Covering the Strand-Rich Face of a VOC Family Protein

The surface at stake here is a mostly stranded face of the target, edged by loops. It mixes greasy aromatic side chains with charged and polar ones, and glycines leave parts of the backbone exposed. The target is a VOC family protein from Alphaproteobacteria, and the sequence below may be one domain of it. The binder is a 66-residue minibinder that lays strands and a loop across this face.

Every structure and every outcome here is computed, not measured, so real experiments could tell a different story about binding.

Target sequence: MPRTAYRLPLSLAGIAFAFAAPLAAQDASATEQEAETLALNHIGLAVSDLDASASFFIDTLGWKPAGGDPSYPAKFVTNGEMFVTLWRVTDPASAVPFDRKTNVGLHHMAITVRDLATLDALYQRFQEHPRVEIEFGPEFLGNGPTTHMMIREPSGIRLEFIVPRGRMSEEERARPNPRTRD

Starting binder sequence: MKIKFSELESYIIKMAVEIPSGPINENGKRLMSVLVSAVMKDGSKRIFTAEMFADSDEMEAEDITN

Predicted starting complex, target first:
């Protein structure tokens, strides 16, 4: 049941829009440029190892627990901006593995990283993590300077970590591709 | 901790997900996990994770502000 993050239940009178809000408040034909669909509200991931996947987000990425459903089971996690719900598959021992090339579904999920220093710190942390598989370490996306890496989290889901050029200094943007030295 | 929404200067429930096995209250609302962005009466900005029913005036919350 997805809902927009900023919509309140009808019982919360403090949000003055009991859906009888003044019609004059808005030109509903949207002469503004705001799209009818907005940001990704959250993403649900089916995982084979719920505790390890939740621990990756919480203990390795520094996210916070955000509830769950012990009976499903499910664990929810957030960094205050993203909300990810993790749902264990029915039978982990017979689960179909994540495979972007044969399974219709998620190809990868990309998460913005604050800066290059943080990307490098995450990379070092991933190298020591027994349940993380690094597909490739920090390198330019295309001709750069946007820099990214790709890993598989403990259930095998592909996660990209990416620092866009807007989060770099001029000196950082001018650096050579970190991967070009074999 | 319990937070009444009336104790906040303003707030936005950014995300809400019903807990499928969660309890259902007297009005047929299922318990939700929520992410709340709030402005406190003193002007400070906080982010909470919480559980609540859609028709509740309060939430069972944890402050996760960095």
């Amino acid at each position: 049941m997805p809902r927009t993050a900023y919509r309140l239940p009808l019982s919360l009178a403090g949000i003055a829009f009991a859906f009888a809000a003044p019609l004059a408040a808005q030109d509903a034909s949207a002469t503004e440029q705001e799209a009818e669909t907005l940001a990704l509200n959250h993403i649900g991931l089916a995982v084979s190892d719920l505790d390890a996947s939740a621990s990756f987000f919480i203990d390795t990425l520094g996210w916070k627990p955000a509830g769950g459903d012990p009976s499903y089971p499910a664990k929810f996690v957030t960094n205050g901006e993203m909300f990810v719900t993790l749902w264990r598959v029915t039978d982990p021992a017979s689960a179909v593995p994540f495979d972007r090339k044969t399974n219709v579904g998620l190809h990868h999920m990309a998460i913005t990283v604050r800066d290059l220093a943080t990307l490098d710190a995450l990379y070092q942390r991933f190298q020591e993590h027994p349940r993380v598989e690094i597909e490739f370490g920090p390198e330019f996306l295309g001709n750069g300077p946007t820099t990214h890496m790709m890993i598989r989290e403990p259930s095998g889901i592909r996660l990209e970590f990416i620092v866009p050029r807007g989060r770099m200094s001029e000196e950082e943007r001018a650096r050579p591709n970190p991967r070009t030295r074999d | 901790m319990k937070i009444k929404f009336s104790e906040l200067e303003s707030y936005i429930i950014k995300m809400a997900v019903e807990i499928p096995s969660g309890p259902i209250n007297e009005n047929g609302k299922r318990l939700m996990s929520v992410l709340v962005s709030a402005v406190m009466k003193d002007g400070s900005k906080r982010i909470f994770t919480a559980e609540m029913f859609a028709d509740s005036d309060e939430m069972e919350a944890e402050d996760i502000t960095n």

In the starting model, the binder's second strand runs along the middle of the site. Lysine 14 pairs with the target's Glu81, methionine 15 rests on Asn41, Met82 and Phe83, and valine 17 sits among His42, Phe76, Phe83 and Thr85. Beside it, leucine 35 covers Thr78, Gly80 and Phe83. The loop after the strand brings isoleucine 19, proline 20 and serine 21 to Asp69. Each mutant below is compared with the current lead, which at first is this starting design.

1. Problem: Does a mutant with lysine 14 to histidine, on the second strand, and alanine 54 to serine, in a loop, favour or disfavour binding to the target? Solution: It strongly disfavours binding, according to the prediction, and the current lead stays. Lysine 14 forms a salt bridge with the target's Glu81, its side chain hydrogen-bonds to the backbone of Gly80, and its own backbone bonds to Asn41. Alanine 54 has no steady contact. The mutant's modelled pose is too uncertain to read new contacts from. Histidine is shorter and carries less positive charge, so a weaker match to Glu81 is a plausible reason, though the swaps are tested together.

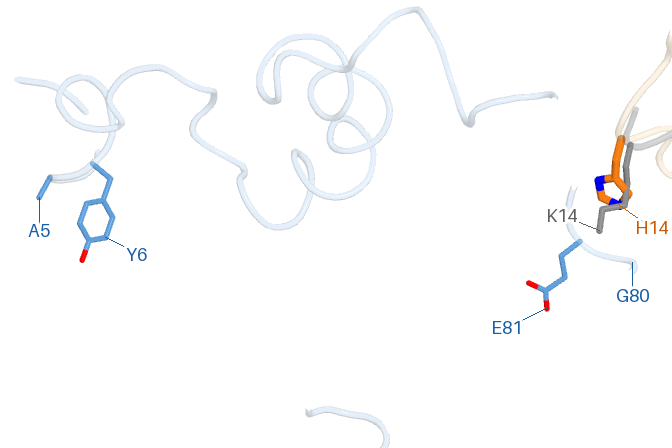
Lysine 14 to histidine in close-up, with the old side chain in gray, the new one in orange, and target residues Ala5, Tyr6, Gly80 and Glu81 in blue. The close-ups each come from a single predicted structure, whose polar contacts are dashed; only those that persist from model to model count as bonds in the text.

2. Problem: With valine 17 to glutamine, in the middle of the second strand, is binding to the target tightened or loosened? Solution: Tightened, the model predicts, by a plain margin, and this mutant becomes the current lead. Valine 17 rests on the target's His42, Phe76, Phe83 and Thr85. Glutamine keeps the two phenylalanines and Thr85, gives up its packing on His42 and reaches Trp87, while the whole pose shifts. Glutamine is longer and has a polar end, which probably suits a patch where aromatic and polar residues mix.

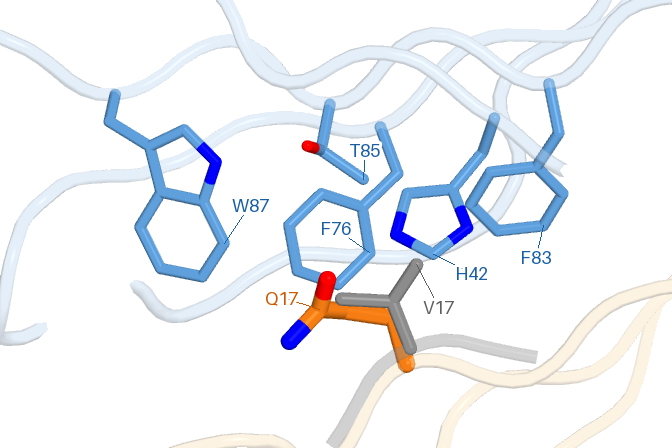
Valine 17 to glutamine, shown with target residues His42, Phe76, Phe83, Thr85 and Trp87.

3. Problem: Is the interaction with the target likely to be reinforced by isoleucine 12 to valine, on the second strand, together with aspartate 55 to serine, in a loop? Solution: No, it is likely undermined, and the predicted drop is large. The current lead stays. Neither original residue holds a steady contact with the target, and the mutant gives no dependable pose to compare. The contacts therefore don't explain the result, and the swaps can't be told apart.

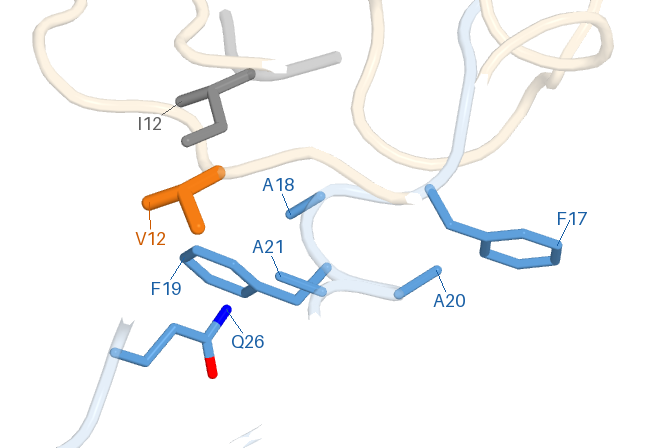
Isoleucine 12 to valine, with target residues Phe17, Ala18, Phe19, Ala20, Ala21 and Gln26 drawn.

4. Problem: Glutamate 9 to serine, on the second strand, plus alanine 54 to glycine, in a loop: worth it for the binder? Solution: Not for binding; no real change is predicted, and the current lead stays. Glutamate 9 only grazes the target's Phe19, and serine loses even that. Position 54 has no steady contact before or after. The pose shifts, yet little of substance is at stake at either site, which fits the flat result.

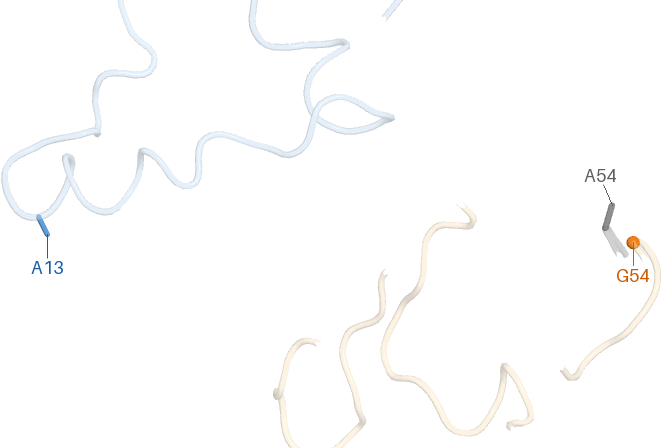
Alanine 54 to glycine, with target residue Ala13 drawn.

5. Problem: Following serine 21 to glutamine, in the loop after the second strand, and threonine 49 to leucine, on the fourth strand, how does the binder compare with the current lead? Solution: It is predicted to bind far worse, so the current lead stays. Serine 21 hydrogen-bonds to the target's Asp69 through both its backbone and its side chain, while threonine 49 rests on Ala66. No trustworthy pose emerges for the mutant. Both new side chains are larger than the old ones and may crowd their sites, but the pair leaves open which one matters.

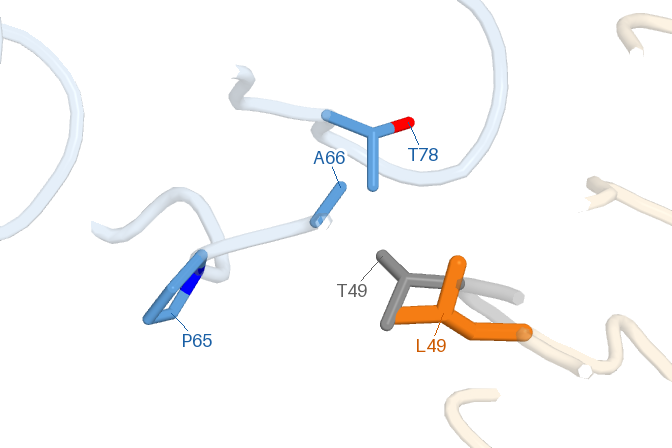
Threonine 49 to leucine, with target residues Pro65, Ala66 and Thr78 drawn.

6. Problem: Does combining serine 21 to aspartate, in the loop, with leucine 35 to alanine, on the third strand, favour or disfavour binding? Solution: It disfavours binding, with a large predicted loss, and the current lead stays. Serine 21 bonds to the target's Asp69, and leucine 35 covers Thr78, Gly80 and Phe83. The new pose is too unsure to show what replaces them. One swap brings a negative charge towards Asp69 and the other trims away greasy bulk; either could plausibly hurt, and this mutant doesn't separate them.

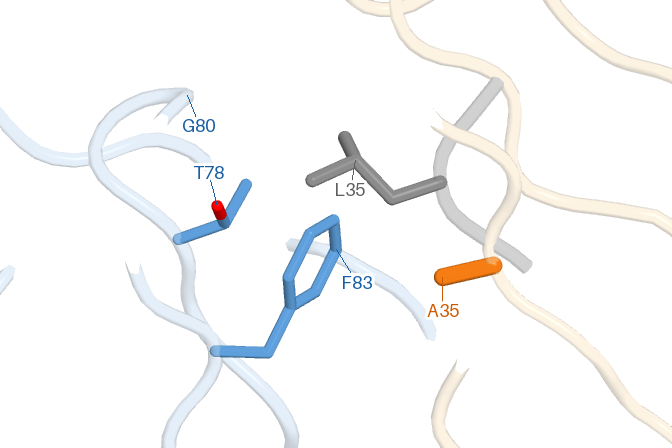
Leucine 35 to alanine, with target residues Thr78, Gly80 and Phe83 drawn.

7. Problem: With isoleucine 13 to valine and methionine 15 to glycine, both on the second strand, is binding to the target tightened or loosened? Solution: Tightened, and by a large predicted margin; this mutant becomes the current lead. Position 13 has no steady contact before or after. Methionine 15 packs against the target's Asn41 and Phe83, while glycine merely brushes them. As the pose shifts, the backbone of alanine 16 gains hydrogen bonds to Asn41 and His42, and lysine 14 settles against Glu81. Lysine 14 loses its backbone bond to Asn41, and leucine 35 lets go of Phe83. Losing the bulky methionine may let the strand settle differently, but the credit belongs to the pair.

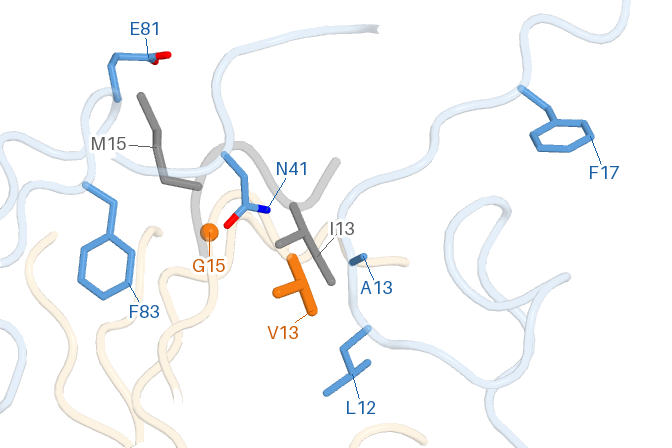
Methionine 15 to glycine and isoleucine 13 to valine, with target residues Leu12, Ala13, Phe17, Asn41, Glu81 and Phe83 drawn.

8. Problem: Is the interaction with the target likely to be reinforced by proline 20 to phenylalanine, in the loop? Solution: No, likely undermined; binding is predicted to be plainly worse, and the current lead stays. Proline 20 nestles against the target's Asp69 and Trp87. Phenylalanine keeps Trp87, adds Tyr72 and makes a backbone hydrogen bond to Asp69, but the pose moves. On paper these contacts look no poorer, so they don't explain the loss. The larger ring may simply force an unfavourable shift.

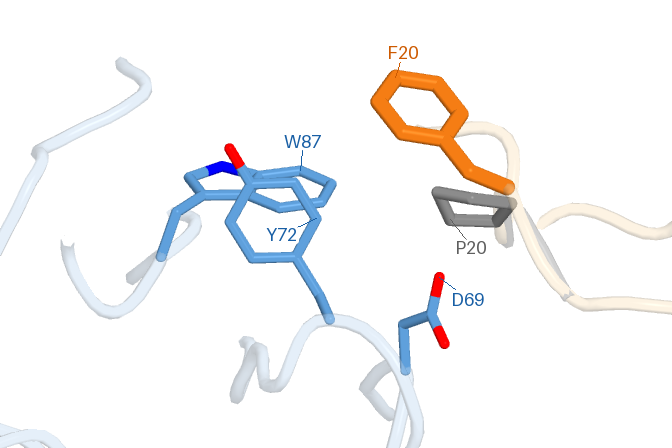
Proline 20 to phenylalanine, with the old binder laid onto the new pose and target residues Asp69, Tyr72 and Trp87 drawn.

9. Problem: Thinking about lysine 14 to arginine, on the second strand, with serine 33 to phenylalanine, on the third. Worth it? Solution: Probably not; binding is predicted to fall. The current lead stays. Arginine 14 keeps the salt bridge with the target's Glu81, though its side chain now bonds to the backbone of Glu81 instead of Gly80, and its own backbone bonds to Asn41. Phenylalanine 33 spreads from Phe76 onto Ala66 and Gly67, and isoleucine 47 gains Gly80. More contact comes with a poorer prediction, which the contacts leave unexplained.

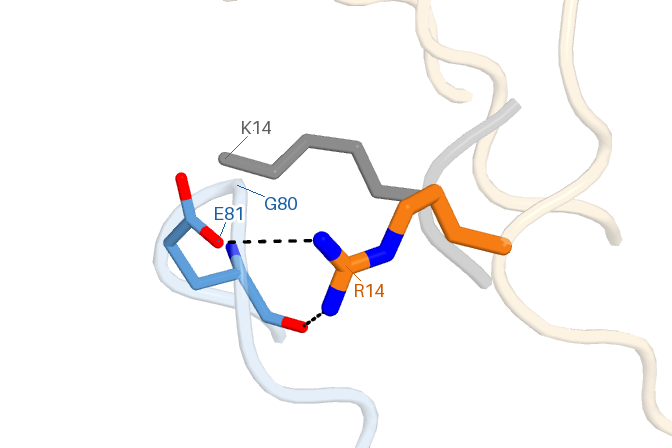
Lysine 14 to arginine, with target residues Gly80 and Glu81 drawn.

10. Problem: Following alanine 16 to threonine, on the second strand, how does the binder compare with the current lead? Solution: It is expected to bind comparably, and the current lead stays. The backbone of residue 16 bonds to the target's Asn41 and His42 with either side chain, even as the pose shifts. Since the backbone does the work here, the modest change of side chain probably matters little.

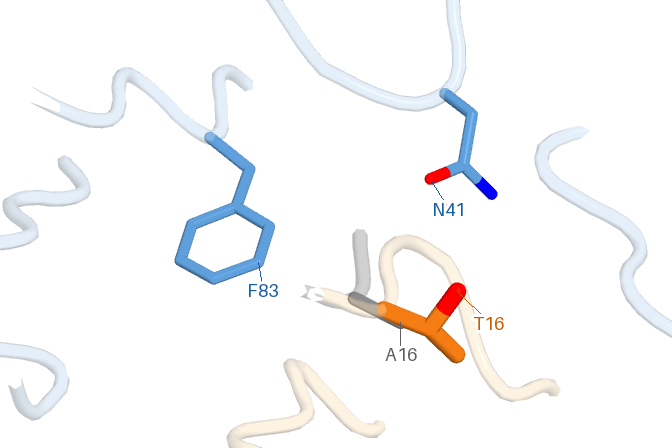
Alanine 16 to threonine, with target residues Asn41 and Phe83 drawn.

11. Problem: Does phenylalanine 5 to histidine, joined by alanine 54 to serine, both in loops, favour or disfavour binding? Solution: It does neither, as far as the model can tell, and the current lead stays. Position 5 has no steady contact in either version, and alanine 54 gives up only a glancing touch on the target's Leu12. The pose shifts, but no important contact at these positions is lost.

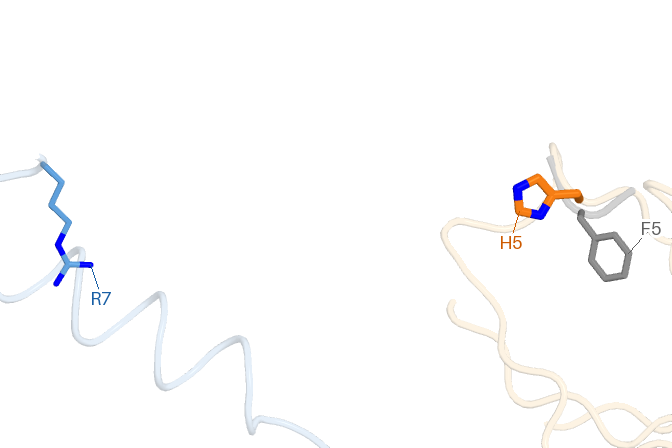
Phenylalanine 5 to histidine, with target residue Arg7 drawn.

12. Problem: With serine 33 to aspartate, on the third strand, is binding to the target tightened or loosened? Solution: Seemingly neither; the prediction is about level, and the current lead stays. Serine 33 rests on the target's Phe76. Aspartate keeps that, adds Gly67 and hydrogen-bonds through its side chain to the backbone of Gly68, with a shift in pose. The extra bond brings no predicted gain, perhaps because the new negative charge sits in the neighbourhood of Asp69.

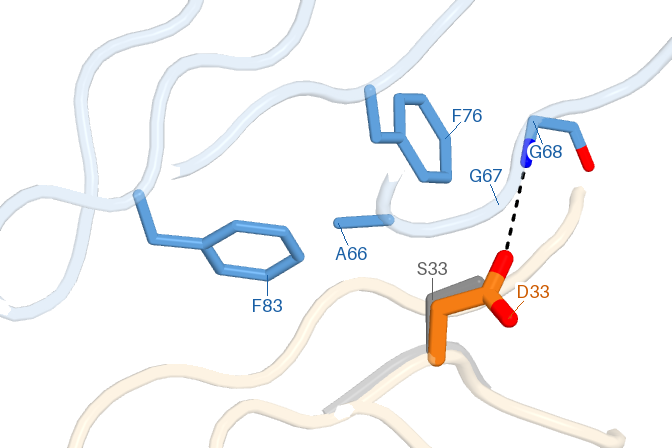
Serine 33 to aspartate, with target residues Ala66, Gly67, Gly68, Phe76 and Phe83 drawn.

13. Problem: Is the interaction likely to be reinforced by lysine 14 to arginine, on the second strand, alongside methionine 32 to glutamate, on the third? Solution: No, it is likely left as is, and the current lead stays. Arginine 14 keeps the salt bridge with the target's Glu81 and the side-chain bond to the backbone of Gly80, and adds a backbone bond to Asn41. Position 32 has no steady contact in either version. The pose shifts and isoleucine 47 meets Gly80. Arginine preserves the positive charge, which probably explains why it is tolerated here.

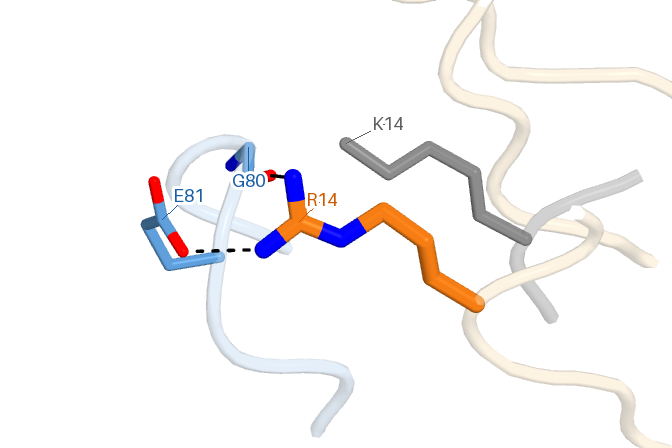
Lysine 14 to arginine in the mutant that also changes methionine 32, with target residues Gly80 and Glu81 drawn.

14. Problem: Isoleucine 47 to threonine, on the fourth strand, and isoleucine 64 to glutamine, in a loop near the end of the chain: worth it? Solution: Probably not; binding is predicted to be plainly weaker, and the current lead stays. Threonine 47 sits more firmly on the target's Gly80 than isoleucine does, but glutamine 64 loses the contact with Lys64 of the target. The pose shifts too. That lost greasy contact may contribute, though the paired swaps don't prove it.

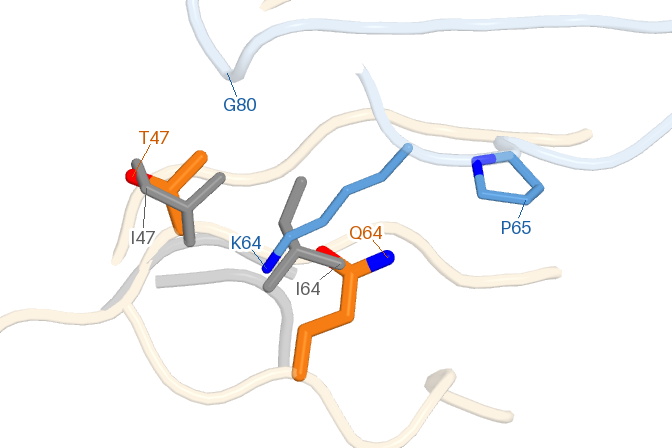
Isoleucine 64 to glutamine and isoleucine 47 to threonine, with the old binder laid onto the new pose and target residues Lys64, Pro65 and Gly80 drawn.

15. Problem: Following isoleucine 12 to threonine, on the second strand, and serine 21 to aspartate, in the loop, how does the binder compare with the current lead? Solution: It is predicted to bind worse, and the current lead stays. Position 12 has no steady contact either way. Aspartate 21 keeps the backbone bond to the target's Asp69 and leans on Asp69 and Ser71, but loses the side-chain bond and puts like charges close together. That repulsion is a likely cause, although the swap at 12 can't be ruled out.

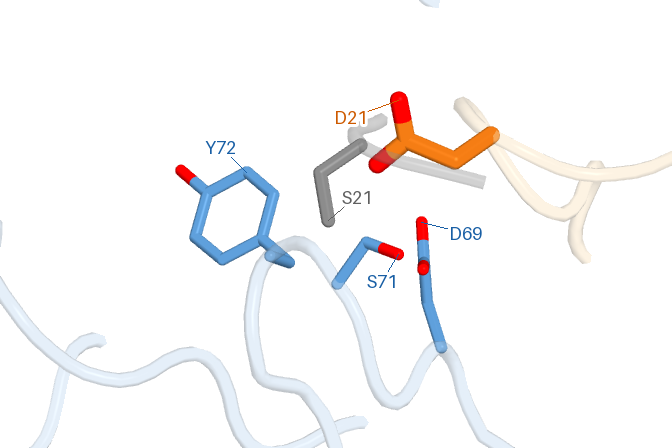
Serine 21 to aspartate, with target residues Asp69, Ser71 and Tyr72 drawn.

16. Problem: Does alanine 16 to asparagine, on the second strand, with methionine 32 to leucine, on the third, favour or disfavour binding? Solution: It does neither, by prediction, and the current lead stays. The backbone bonds from residue 16 to the target's Asn41 and His42 survive, and asparagine's side chain adds another to Asn41. Position 32 still has no steady contact. The pose shifts, and the added polar bond brings no visible benefit.

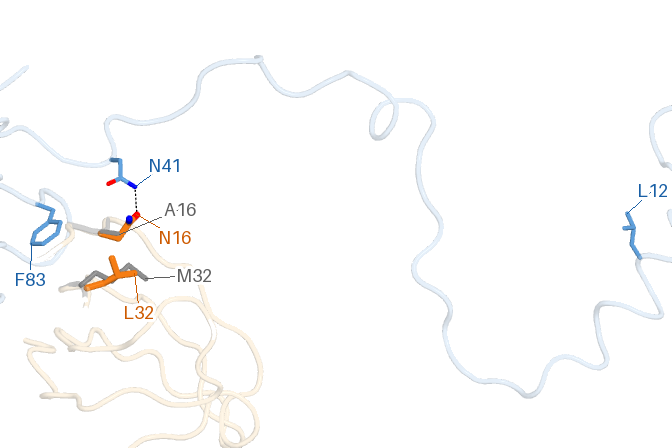
Alanine 16 to asparagine and methionine 32 to leucine, with target residues Leu12, Asn41 and Phe83 drawn.

17. Problem: With leucine 35 to tyrosine, on the third strand, and alanine 54 to isoleucine, in a loop, is binding tightened or loosened? Solution: Loosened, by a large predicted margin, so the current lead stays. Leucine 35 lies against the target's Thr78 and Gly80, and alanine 54 barely meets Leu12. The mutant's pose can't be trusted, so its contacts stay unknown. Tyrosine is bulkier and more polar than leucine and may not fit the same space, but isoleucine 54 shares the suspicion.

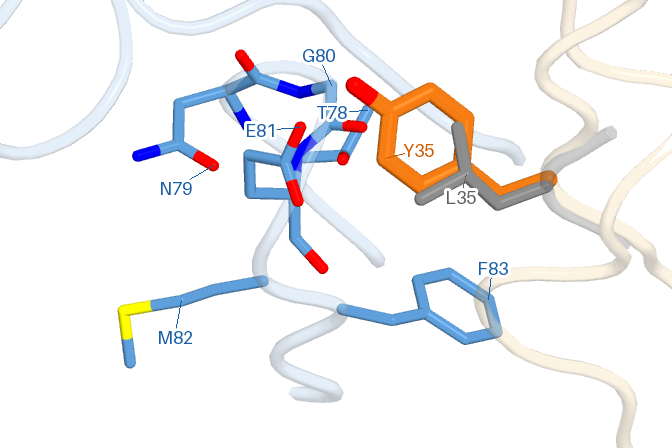
Leucine 35 to tyrosine, laid onto the earlier design's pose, with target residues Thr78, Asn79, Gly80, Glu81, Met82 and Phe83 drawn.

18. Problem: Is the interaction with the target likely to be reinforced by isoleucine 47 to phenylalanine, on the fourth strand? Solution: No, likely undermined; binding is predicted to be plainly worse, and the current lead stays. Both side chains only skim the target's Gly80, while the pose shifts. The contacts don't account for the loss, though the bulkier ring may be what disturbs the fit.

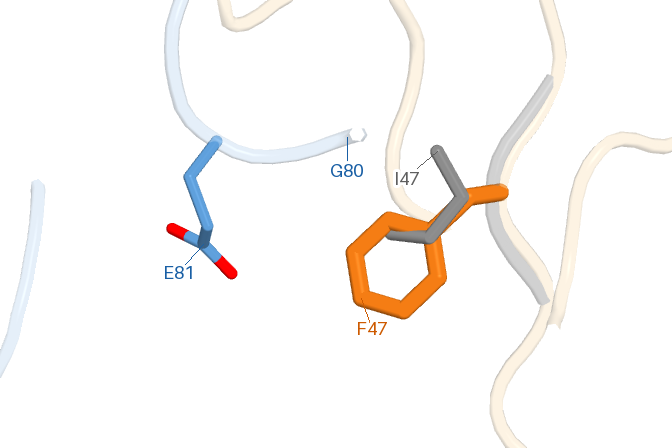
Isoleucine 47 to phenylalanine, with the old binder laid onto the new pose and target residues Gly80 and Glu81 drawn.

The best predicted design is therefore the mutant from paragraph 7, which carries valine 13, glycine 15 and glutamine 17. It is predicted to bind far better than the starting design, and its modelled interface is confident. In that model, glutamine 17 also hydrogen-bonds to the target's His42.

Final binder sequence: MKIKFSELESYIVKGAQEIPSGPINENGKRLMSVLVSAVMKDGSKRIFTAEMFADSDEMEAEDITN

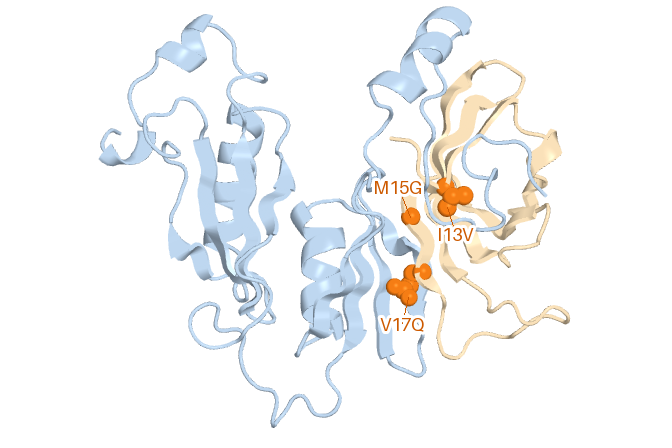
The whole final complex, with the target in pale blue, the binder in pale orange, and the side chains that differ from the start as orange spheres.

What does this target want from a binder? The predictions favor a second strand that fits closely without crowding. Position 14 wants a positive charge facing Glu81: lysine serves well, arginine is level in one pairing and worse in another, and histidine fares badly in its only pairing. Position 15 appears to do well with glycine, though that swap is tested only alongside valine 13. Position 16 works through its backbone, so alanine, threonine and probably asparagine all serve. Position 17 wants glutamine over valine, the clearest single-swap gain.

Around that strand, the predictions favor restraint. Keep the compact proline at 20, and a small, uncharged serine at 21 beside Asp69; aspartate there is best avoided, though both mutants carrying it have a second swap. Leucine at 35 looks well matched to Thr78 and Gly80, since mutants with alanine or tyrosine there fall far behind, again in pairs. Position 33 accepts serine or aspartate, while phenylalanine is doubtful. Isoleucine at 47 is preferred to phenylalanine, and greasy isoleucine at 64 is probably worth keeping against Lys64. Finally, extra contacts alone are a poor guide: several mutants gain them without any predicted gain in binding.